A glutamate on a loop of the target, an archaeal DUF2283 domain-containing protein, faces charged side chains from both halves of the antibody Fv studied here. All structures and binding outcomes below are computed predictions, and none comes from an experiment.

Target: MEATVENVDKLDVAYDKQRDVLYISFGEPREADESKLTENDIVVRYRHGKVVGLTIISFSKRLPPEH

Starting Fv: VH: QVQLVQSGAEVKKPGSSVKVSCKASGGTFNSNIVGWVRQAPGQGLEWVGSVLIQFGLTNYARKFQGRVTITADKSSNIAYMELTSLRFEDTAVYYCARKRNEEEETEDGDEYKETIVWGQGTTVTVSS VL: QSALTQPPSASGSPGQSVTISCTGTYNDVDRYYSFSWYQQHAGKVPKLMIFEADERASGVPDRFSGSKSGNTASLTVSGLQAEDEADYYCSSSNILNDDNVFGGGTKLTVL

Modelled complex:
């Protein structure tokens, strides 16, 4: 199964160093009206039922393990 | 119907702390963000900070960093704002606020209309 | 975050239009910021009038309109009525993290 994200031709990335949070927007940044936390501590941001971005908490600590 | 109910008025001495609560009732909110805004007598609105209820992620205005702690109890849907080392200039009405979306039907389909639900305000008086 | 400057007062006669400006200190680097306008009558809680610079909030009559050009937001009240006499605050919020600032407010008087 193929999964696509709208506006994949431009990603917007903003990093909040103070809080160690990475914000990814699919296309132009849009205000979210709903958000849901995944089991991997990634927040999916929605506007009017559509995915508009991701909020990645504790970003710097997500280095892949060697194992 | 849908409302935010805040804890009652407080009189505090300088150097002490205050903790104000904000409870949602009467419906649901699509936003997980609770904002806190204050207004000193005769003055304008001032943003204090916010919390994402489900995640505990906070953002504080620079003026209040180090003195404010905003928390939430996601199980009870109550948010709290605690302000420490109180000064006379912290005398103000403190509001919580949450976004609420209402879906509005139009000729071209549904549209989303936004509003803000405000708590009734909590008066904090700092006096000796 | 940016500071917001509003005129301290504005006035108009019934039936006229009044525009209140709100100017931030950043332009291109503030693309994550969204302007809003709030109305506050004396002794009342604030009411959201405009969000996303030009969208009317629920229940707001269409004689209230908003616009943005660069780092300046404008609120226009057409067909001015006595009940429009209130304080008006602009705000700018970061749409990602909710970082926020209010302007100093504009007292609108209906003559």
């Amino acid at each position: 199964m193929e999964a696509t994200v709208e506006n994949v031709d431009k990603l917007d990335v903003a990093y909040d160093k103070q809080r160690d949070v990475l914000y990814i927007s699919f296309g132009e940044p849009r205000e979210a009206d709903e958000s849901k936390l995944t089991e991997n501590d990634i927040v999916v941001r929605y506007r009017h039922g559509k995915v508009v971005g991701l909020t990645i908490i504790s970003f710097s600590k997500r280095l892949p393990p060697e194992h | 119907q849908v409302q935010l109910v805040q804890s009652g008025a407080e009189v505090k001495k300088p150097g002490s702390s205050v903790k104000v609560s904000c409870k949602a009732s009467g419906g649901t909110f699509n936003s997980n963000i609770v904002g806190w805004v204050r207004q000193a007598p005769g003055q304008g609105l001032e943003w204090v900070g916010s919390v994402l209820i489900q995640f505990g992620l906070t953002n504080y205005a620079r003026k209040f960093q180090g003195r404010v702690t905003i928390t939430a109890d996601k199980s009870s849907n109550i948010a709290y704002m605690e302000l420490t080392s109180l000064r006379f200039e912290d005398t103000a009405v403190y509001y919580c606020a949450r976004k609420r979306n209402e879906e509005e039907e139009t000729e071209d389909g549904d549209e989303y209309k936004e509003t803000i639900v405000w708590g009734q305000g909590t008066t904090v008086t700092v006096s000796s | 975050q940016s500071a917001l400057t509003q005129p301290p007062s504005a006035s108009g006669s019934p039936g006229q239009s009044v525009t209140i400006s709100c100017t931030g200190t950043y332009n291109d680097v503030d693309r994550y910021y969204s302007f809003s306008w709030y109305q506050q009558h004396a002794g009342k809680v604030p009411k959201l009038m405009i969000f996303e610079a030009d969208e009317r909030a629920s229940g707001v009559p269409d004689r209230f309109s908003g616009s943005k050009s660069g780092n300046t937001a404008s609120l226009t009240v057409s067909g001015l009525q006595a009940e429009d006499e209130a304080d008006y605050y602009c705000s700018s919020s970061n749409i990602l993290n909710d970082d926020n600032v209010f302007g100093g407010g504009t007292k609108l008087t209906v003559l």

Numbering runs sequentially along each chain, not by an antibody scheme. The glutamate is target E31, which pairs with heavy-chain K99 and lies near heavy-chain E114 and light-chain E52. The heavy chain also follows the target strand from D33 to L37 and reaches target R19, V21, V43 and H48. The light chain meets target D12, A14, Y23, R47 and the loop from P29 to E31.

Heavy-chain N30→R with heavy-chain E114→K is predicted to make the Fv a better binder than the starting design. In CDR-H1, the asparagine only grazes target D33 and E34, whereas the arginine rests against E34. In CDR-H3, the lysine turns a like-charge encounter with target E31 into a salt bridge. Added positive charge plausibly suits this acidic stretch, though neither substitution is tested alone. This variant becomes the parent, the design on which new variants are built and against which they are judged.

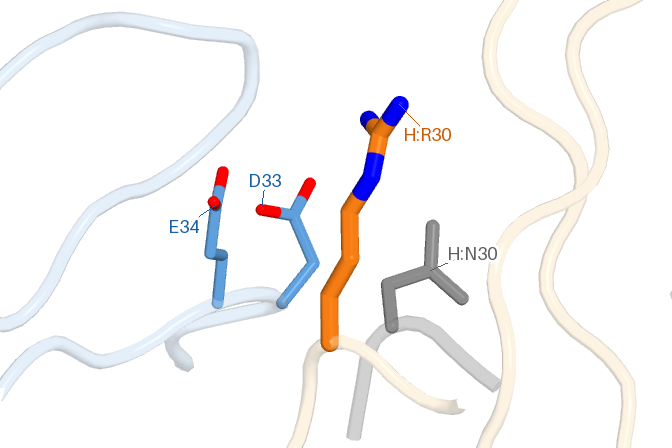
Heavy-chain N30→R beside target D33 and E34, with the old side chain gray, the new one orange and target residues blue. Dashes in these pictures mark polar contacts in a single prediction; the description keeps to bonds found in a majority of the models.

The model estimates that heavy-chain K99→L with light-chain L96→V greatly diminishes binding. In the parent, the CDR-H3 lysine forms a salt bridge with target E31 and a hydrogen bond to the backbone of target A32, while the CDR-L3 leucine lies against target Y23. The variant cannot be placed reliably on the target, so there are no new contacts to show which substitution is responsible. Neither is kept.

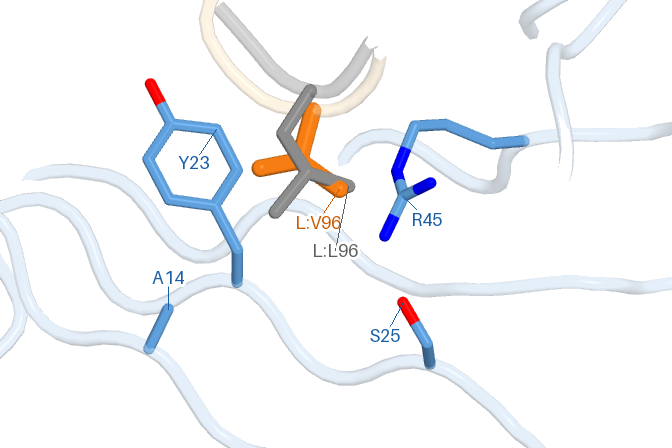
Light-chain L96→V with target A14, Y23, S25 and R45.

Heavy-chain L57→E with light-chain L96→I is expected to render the Fv far less potent at binding. The CDR-H2 leucine touches target V21 and I57, but the glutamate only skims target R19 and V21. The new isoleucine still meets target Y23, while light-chain Y32 loses target A14. A carboxylate is probably a poor match for a nonpolar patch, although either substitution could account for the drop. The parent stays.

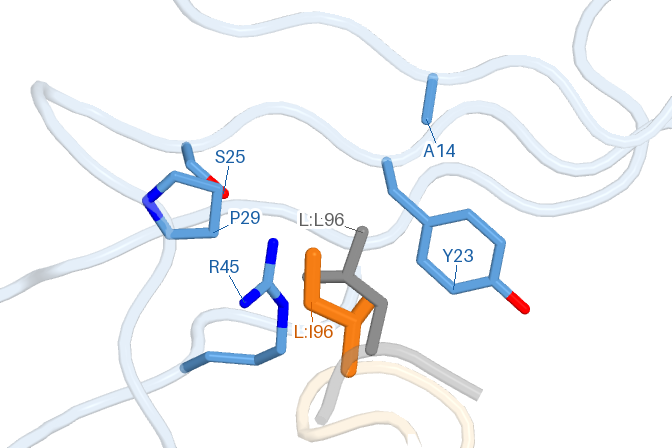
Light-chain L96→I among target A14, Y23, S25, P29 and R45.

With heavy-chain N32→H introduced, predicted affinity rises. The CDR-H1 asparagine hydrogen-bonds to the side chain and backbone of target S35. Histidine keeps the side-chain bond and spreads over target A32, D33, E34, S35 and R45. Heavy-chain L52 gains contact with target V43, as heavy-chain Q54 does with target S35 and K36, although heavy-chain F55 leaves V43 and heavy-chain K99 loses its bond to the target backbone. The compact, polar ring seems to add contact area while still hydrogen-bonding. This variant is the new parent.

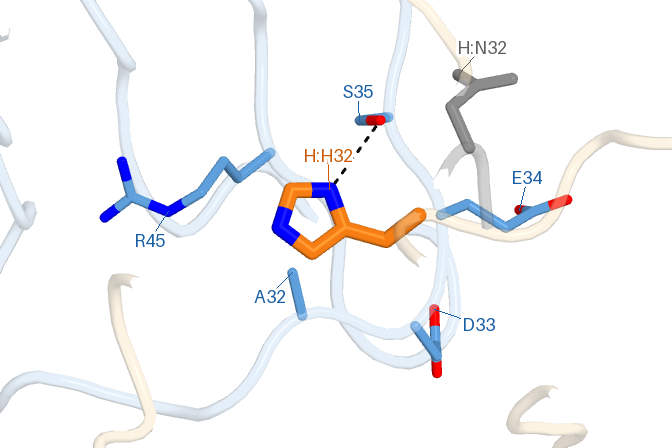
Heavy-chain N32→H with target A32, D33, E34, S35 and R45.

The variant carrying heavy-chain H32→Y and Q54→A is modelled as binding far more loosely than the parent. The tyrosine holds none of the histidine's contacts steadily. In CDR-H2, alanine gives up the glutamine's contact with target S35 and K36 and its hydrogen bond to the backbone of target L37. The Fv shifts, gaining light-chain contacts at target R30 and E31 while heavy-chain N101 loses its bond to target D33. Both substitutions may loosen the hold on the strand, and both are dropped.

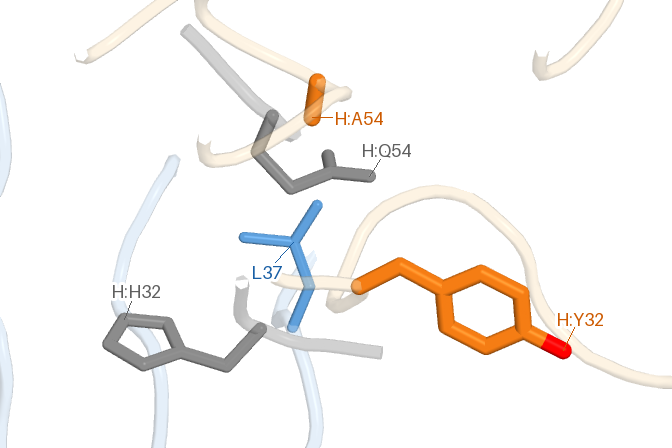
Heavy-chain H32→Y and Q54→A near target L37, with the old binder laid onto the new pose.

Light-chain L96→I alone is predicted to make the Fv a much poorer binder. Both isomers lie against target Y23, so the local contacts do not explain the result. Farther away, heavy-chain H32 loses target A32 and E34 and its hydrogen bond to target S35. Branching closer to the backbone may alter how the Fv sits. The leucine stays.

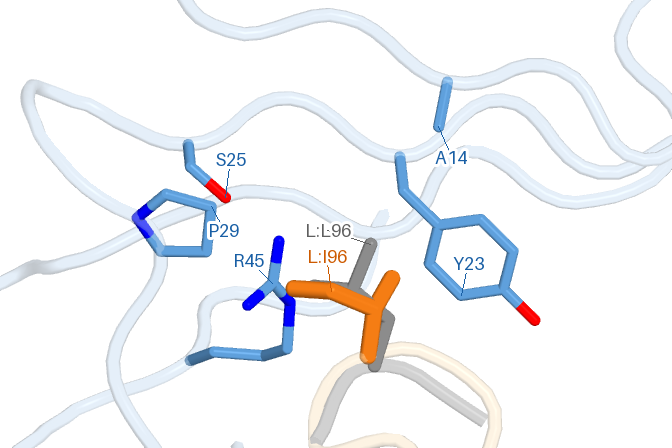
Light-chain L96→I with target A14, Y23, S25, P29 and R45.

By the model's estimate, heavy-chain H32→Y alone diminishes binding. Where histidine covers target A32 through S35 and R45, tyrosine merely brushes S35. Heavy-chain L52 also comes away from target V43, and heavy-chain Q54 from target S35 and K36. A ring is apparently not enough here, and the larger one may not fit. The histidine is retained.

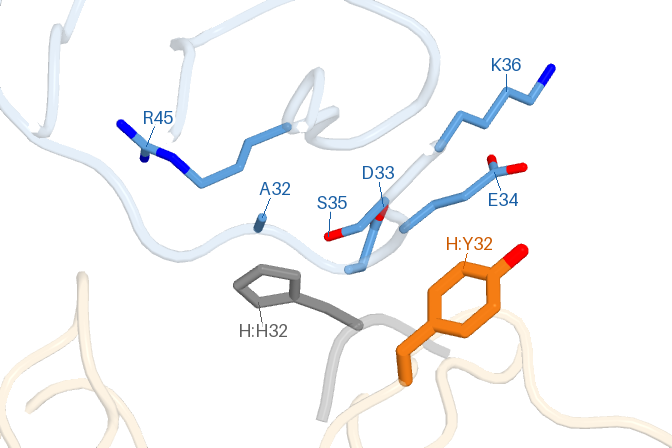
Heavy-chain H32→Y with target A32 through K36 and R45.

Heavy-chain T58→E is expected to leave the Fv less potent at binding. This CDR-H2 position hydrogen-bonds to target R19 through its backbone both before and after. Heavy-chain H32 loses contact with target A32, E34 and R45, but nothing at the substituted position explains why. The parent is unchanged.

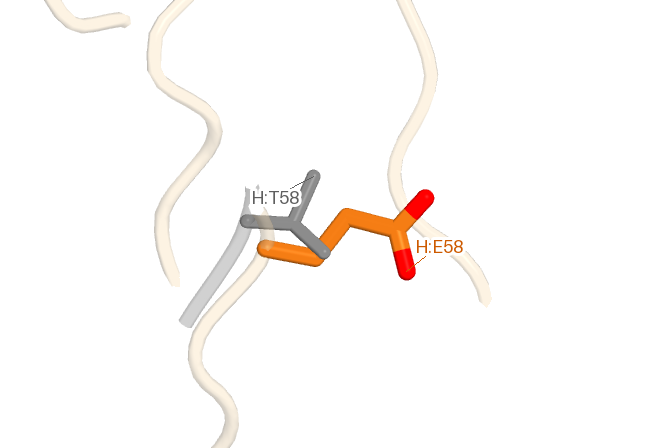
Heavy-chain T58→E, with no target residue near enough to be drawn.

With heavy-chain R30→Q and S31→T introduced, computed affinity holds about steady. In this parent, both CDR-H1 residues have only glancing contact around target D33 and E34. The glutamine settles against target E34, and the threonine just reaches target S35. This edge of the interface seems to accept other polar side chains, even without the positive charge. The substitutions are not carried forward.

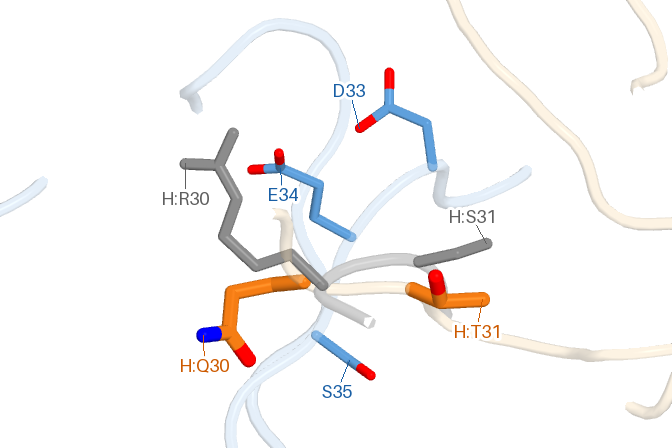
Heavy-chain R30→Q and S31→T beside target D33, E34 and S35.

The variant with light-chain E52→Q and N97→S is predicted to bind more loosely than the parent. In CDR-L2, glutamine removes the like charge near target E31 but also the salt bridge to target R47. In CDR-L3, the shorter serine loses most of the asparagine's contact with target Y23. Heavy-chain H32 sheds contacts too. These losses may outweigh any relief of repulsion, though the substitutions cannot be separated. Neither is adopted.

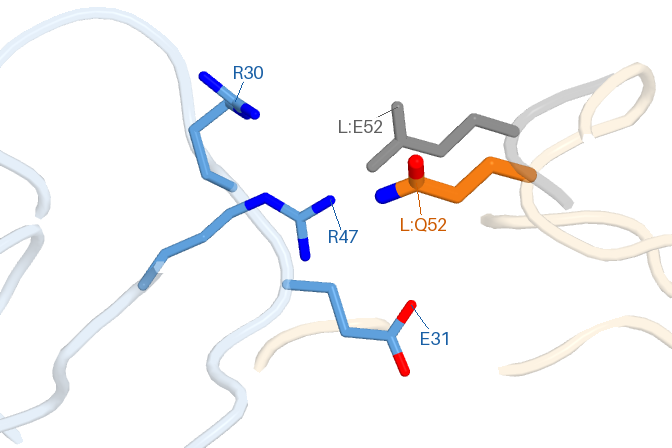
Light-chain E52→Q with target R30, E31 and R47.

Heavy-chain T58→E with light-chain L96→W makes the Fv a far poorer binder in the model. The glutamate now lacks the backbone hydrogen bond to target R19. The tryptophan keeps target Y23 and extends to target R45, while heavy-chain H32 loses target R45 and E34. The bulky indole may displace the histidine, but the glutamate is already unfavorable alone, so their shares are unclear. The parent stands.

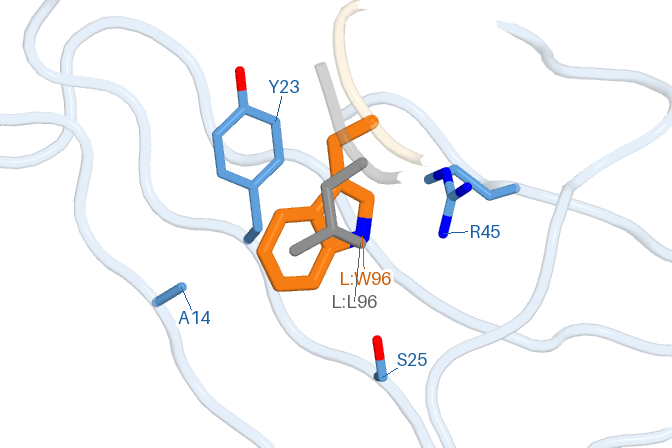
Light-chain L96→W with target A14, Y23, S25 and R45.

The model estimates that light-chain E52→Y sharply diminishes binding. Tyrosine forfeits the salt bridge to target R47 and only skims target R30 and E31. Heavy-chain H32 loses contact with target A32, E34 and S35, and new heavy-chain contacts with target D33 and V43 do not compensate. Both replacements of this glutamate lose the pairing with R47, which suggests that it is worth the cost of sitting near E31. The glutamate stays.

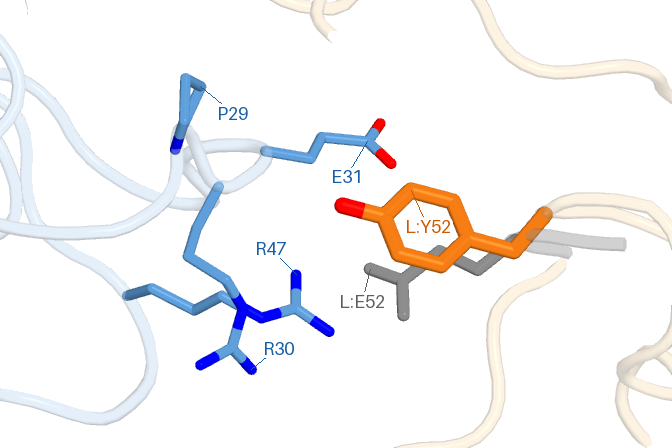
Light-chain E52→Y with target P29, R30, E31 and R47.

Heavy-chain F55→A with light-chain S34→T is expected to render the Fv more potent at binding. The CDR-H2 phenylalanine lies against target L37, D41 and I57, whereas alanine hardly reaches the target. Neither serine nor threonine at the CDR-L1 position makes a lasting target contact. Elsewhere, heavy-chain R30 gains a salt bridge to target D33, and heavy-chain H32 gains a hydrogen bond to the backbone of target A32 while losing some contact with target S35 and R45. Removing the ring may let CDR-H1 settle differently, or the threonine may act indirectly. Both substitutions pass into the new parent.

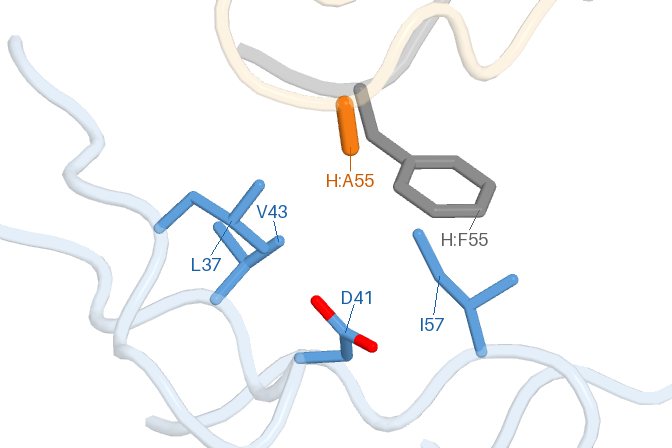
Heavy-chain F55→A with target L37, D41, V43 and I57.

With heavy-chain K99→S and N101→Y introduced in CDR-H3, predicted affinity is about unchanged. Serine gives up the lysine's bonds to target E31 and A32. Tyrosine loses the asparagine's hydrogen bond to target D33 but stays against it and also reaches target H48. The added contact may offset the losses, or heavy-chain K114 may be partner enough for E31. The lysine's salt bridge thus looks dispensable in this setting, but the parent is kept.

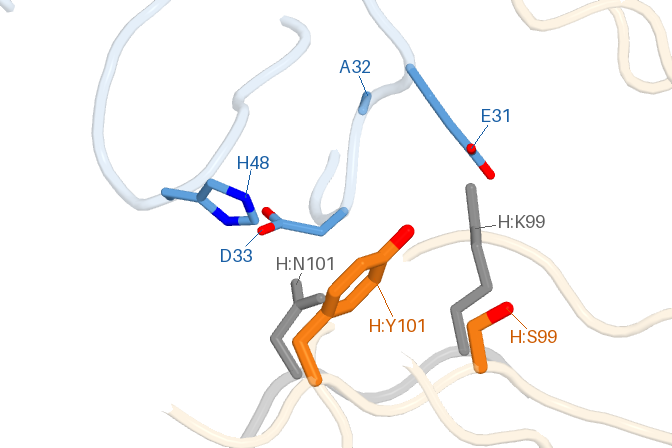
Heavy-chain K99→S and N101→Y with target E31, A32, D33 and H48.

The heavy-chain Y112→T variant is computed to bind on a par with the parent. Both side chains at this CDR-H3 position touch target H48, so that contact does not appear to need an aromatic ring. The tyrosine remains.

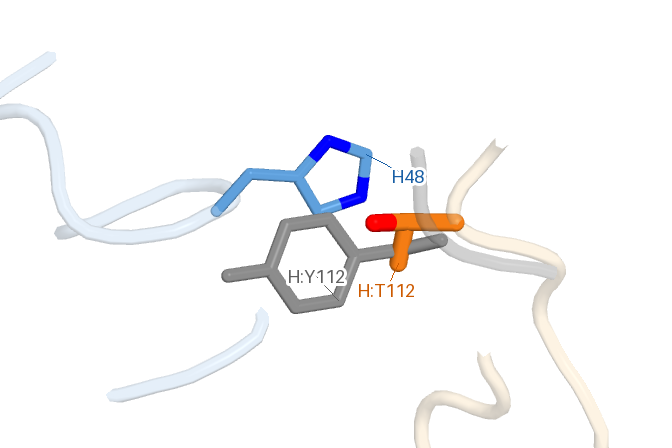
Heavy-chain Y112→T beside target H48.

Heavy-chain T58→S is predicted to give a roughly equivalent binder. The backbone hydrogen bond to target R19 persists, and the threonine's methyl group seems to add little. Set beside the glutamate variant, this suggests that a small, neutral side chain suits the position. The substitution is not taken up.

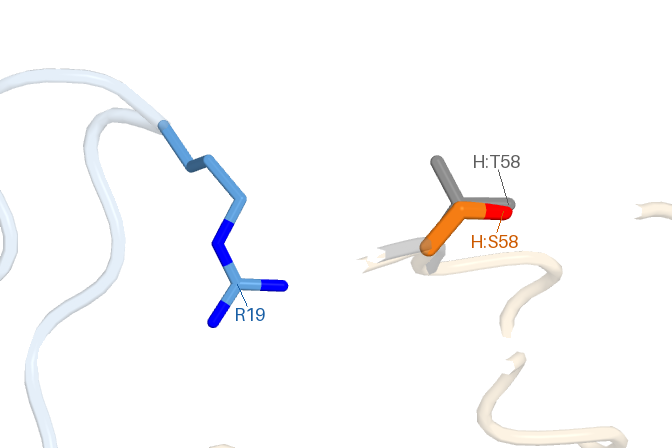
Heavy-chain T58→S beside target R19.

The best design overall carries heavy-chain N30→R, N32→H, F55→A and E114→K, together with light-chain S34→T. It is predicted to bind far better than the starting Fv, and its interface is modelled with confidence.

Final Fv: VH: QVQLVQSGAEVKKPGSSVKVSCKASGGTFRSHIVGWVRQAPGQGLEWVGSVLIQAGLTNYARKFQGRVTITADKSSNIAYMELTSLRFEDTAVYYCARKRNEEEETEDGDEYKKTIVWGQGTTVTVSS VL: QSALTQPPSASGSPGQSVTISCTGTYNDVDRYYTFSWYQQHAGKVPKLMIFEADERASGVPDRFSGSKSGNTASLTVSGLQAEDEADYYCSSSNILNDDNVFGGGTKLTVL

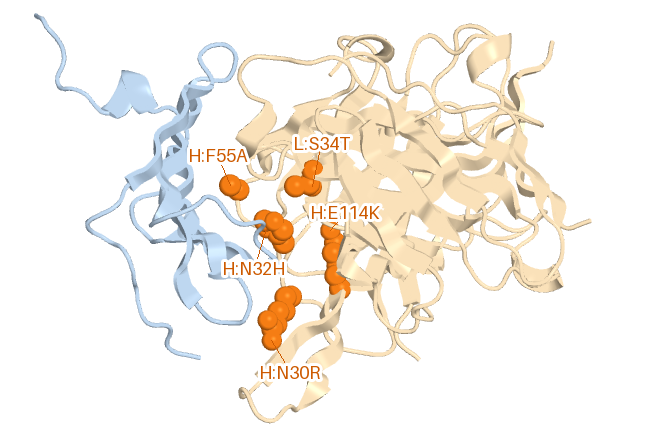
The whole final complex, with the target pale blue, the binder pale orange and the side chains that differ from the start as orange spheres.

The predictions favor a binder that meets the acidic run of target E31, D33 and E34 with positive and hydrogen-bonding side chains. Histidine at heavy-chain 32 has the most direct support, lying along target A32 to S35 and outperforming both asparagine and tyrosine. Heavy-chain K114 and R30 supply salt bridges to target E31 and D33, though their benefit is seen only as a pair. On the light chain, the predictions favor leucine at 96 against target Y23 and glutamate at 52 opposite target R47. Light-chain R31, Y32 and I95 cover target D12 and the loop around P29, but are never varied.

With evidence from paired substitutions only, the predictions also favor nonpolar heavy-chain L57 on target V21, heavy-chain Q54 bonded to the backbone of target L37, light-chain N97 on target Y23, and a small heavy-chain A55 together with light-chain T34. Heavy-chain 30, 31 and 112 tolerate the polar alternatives tried, and heavy-chain 99 and 101 can change together. The choices to avoid are tyrosine at heavy-chain 32 or light-chain 52, glutamate at heavy-chain 58 and probably 57, and isoleucine at light-chain 96, where valine and tryptophan are also suspect.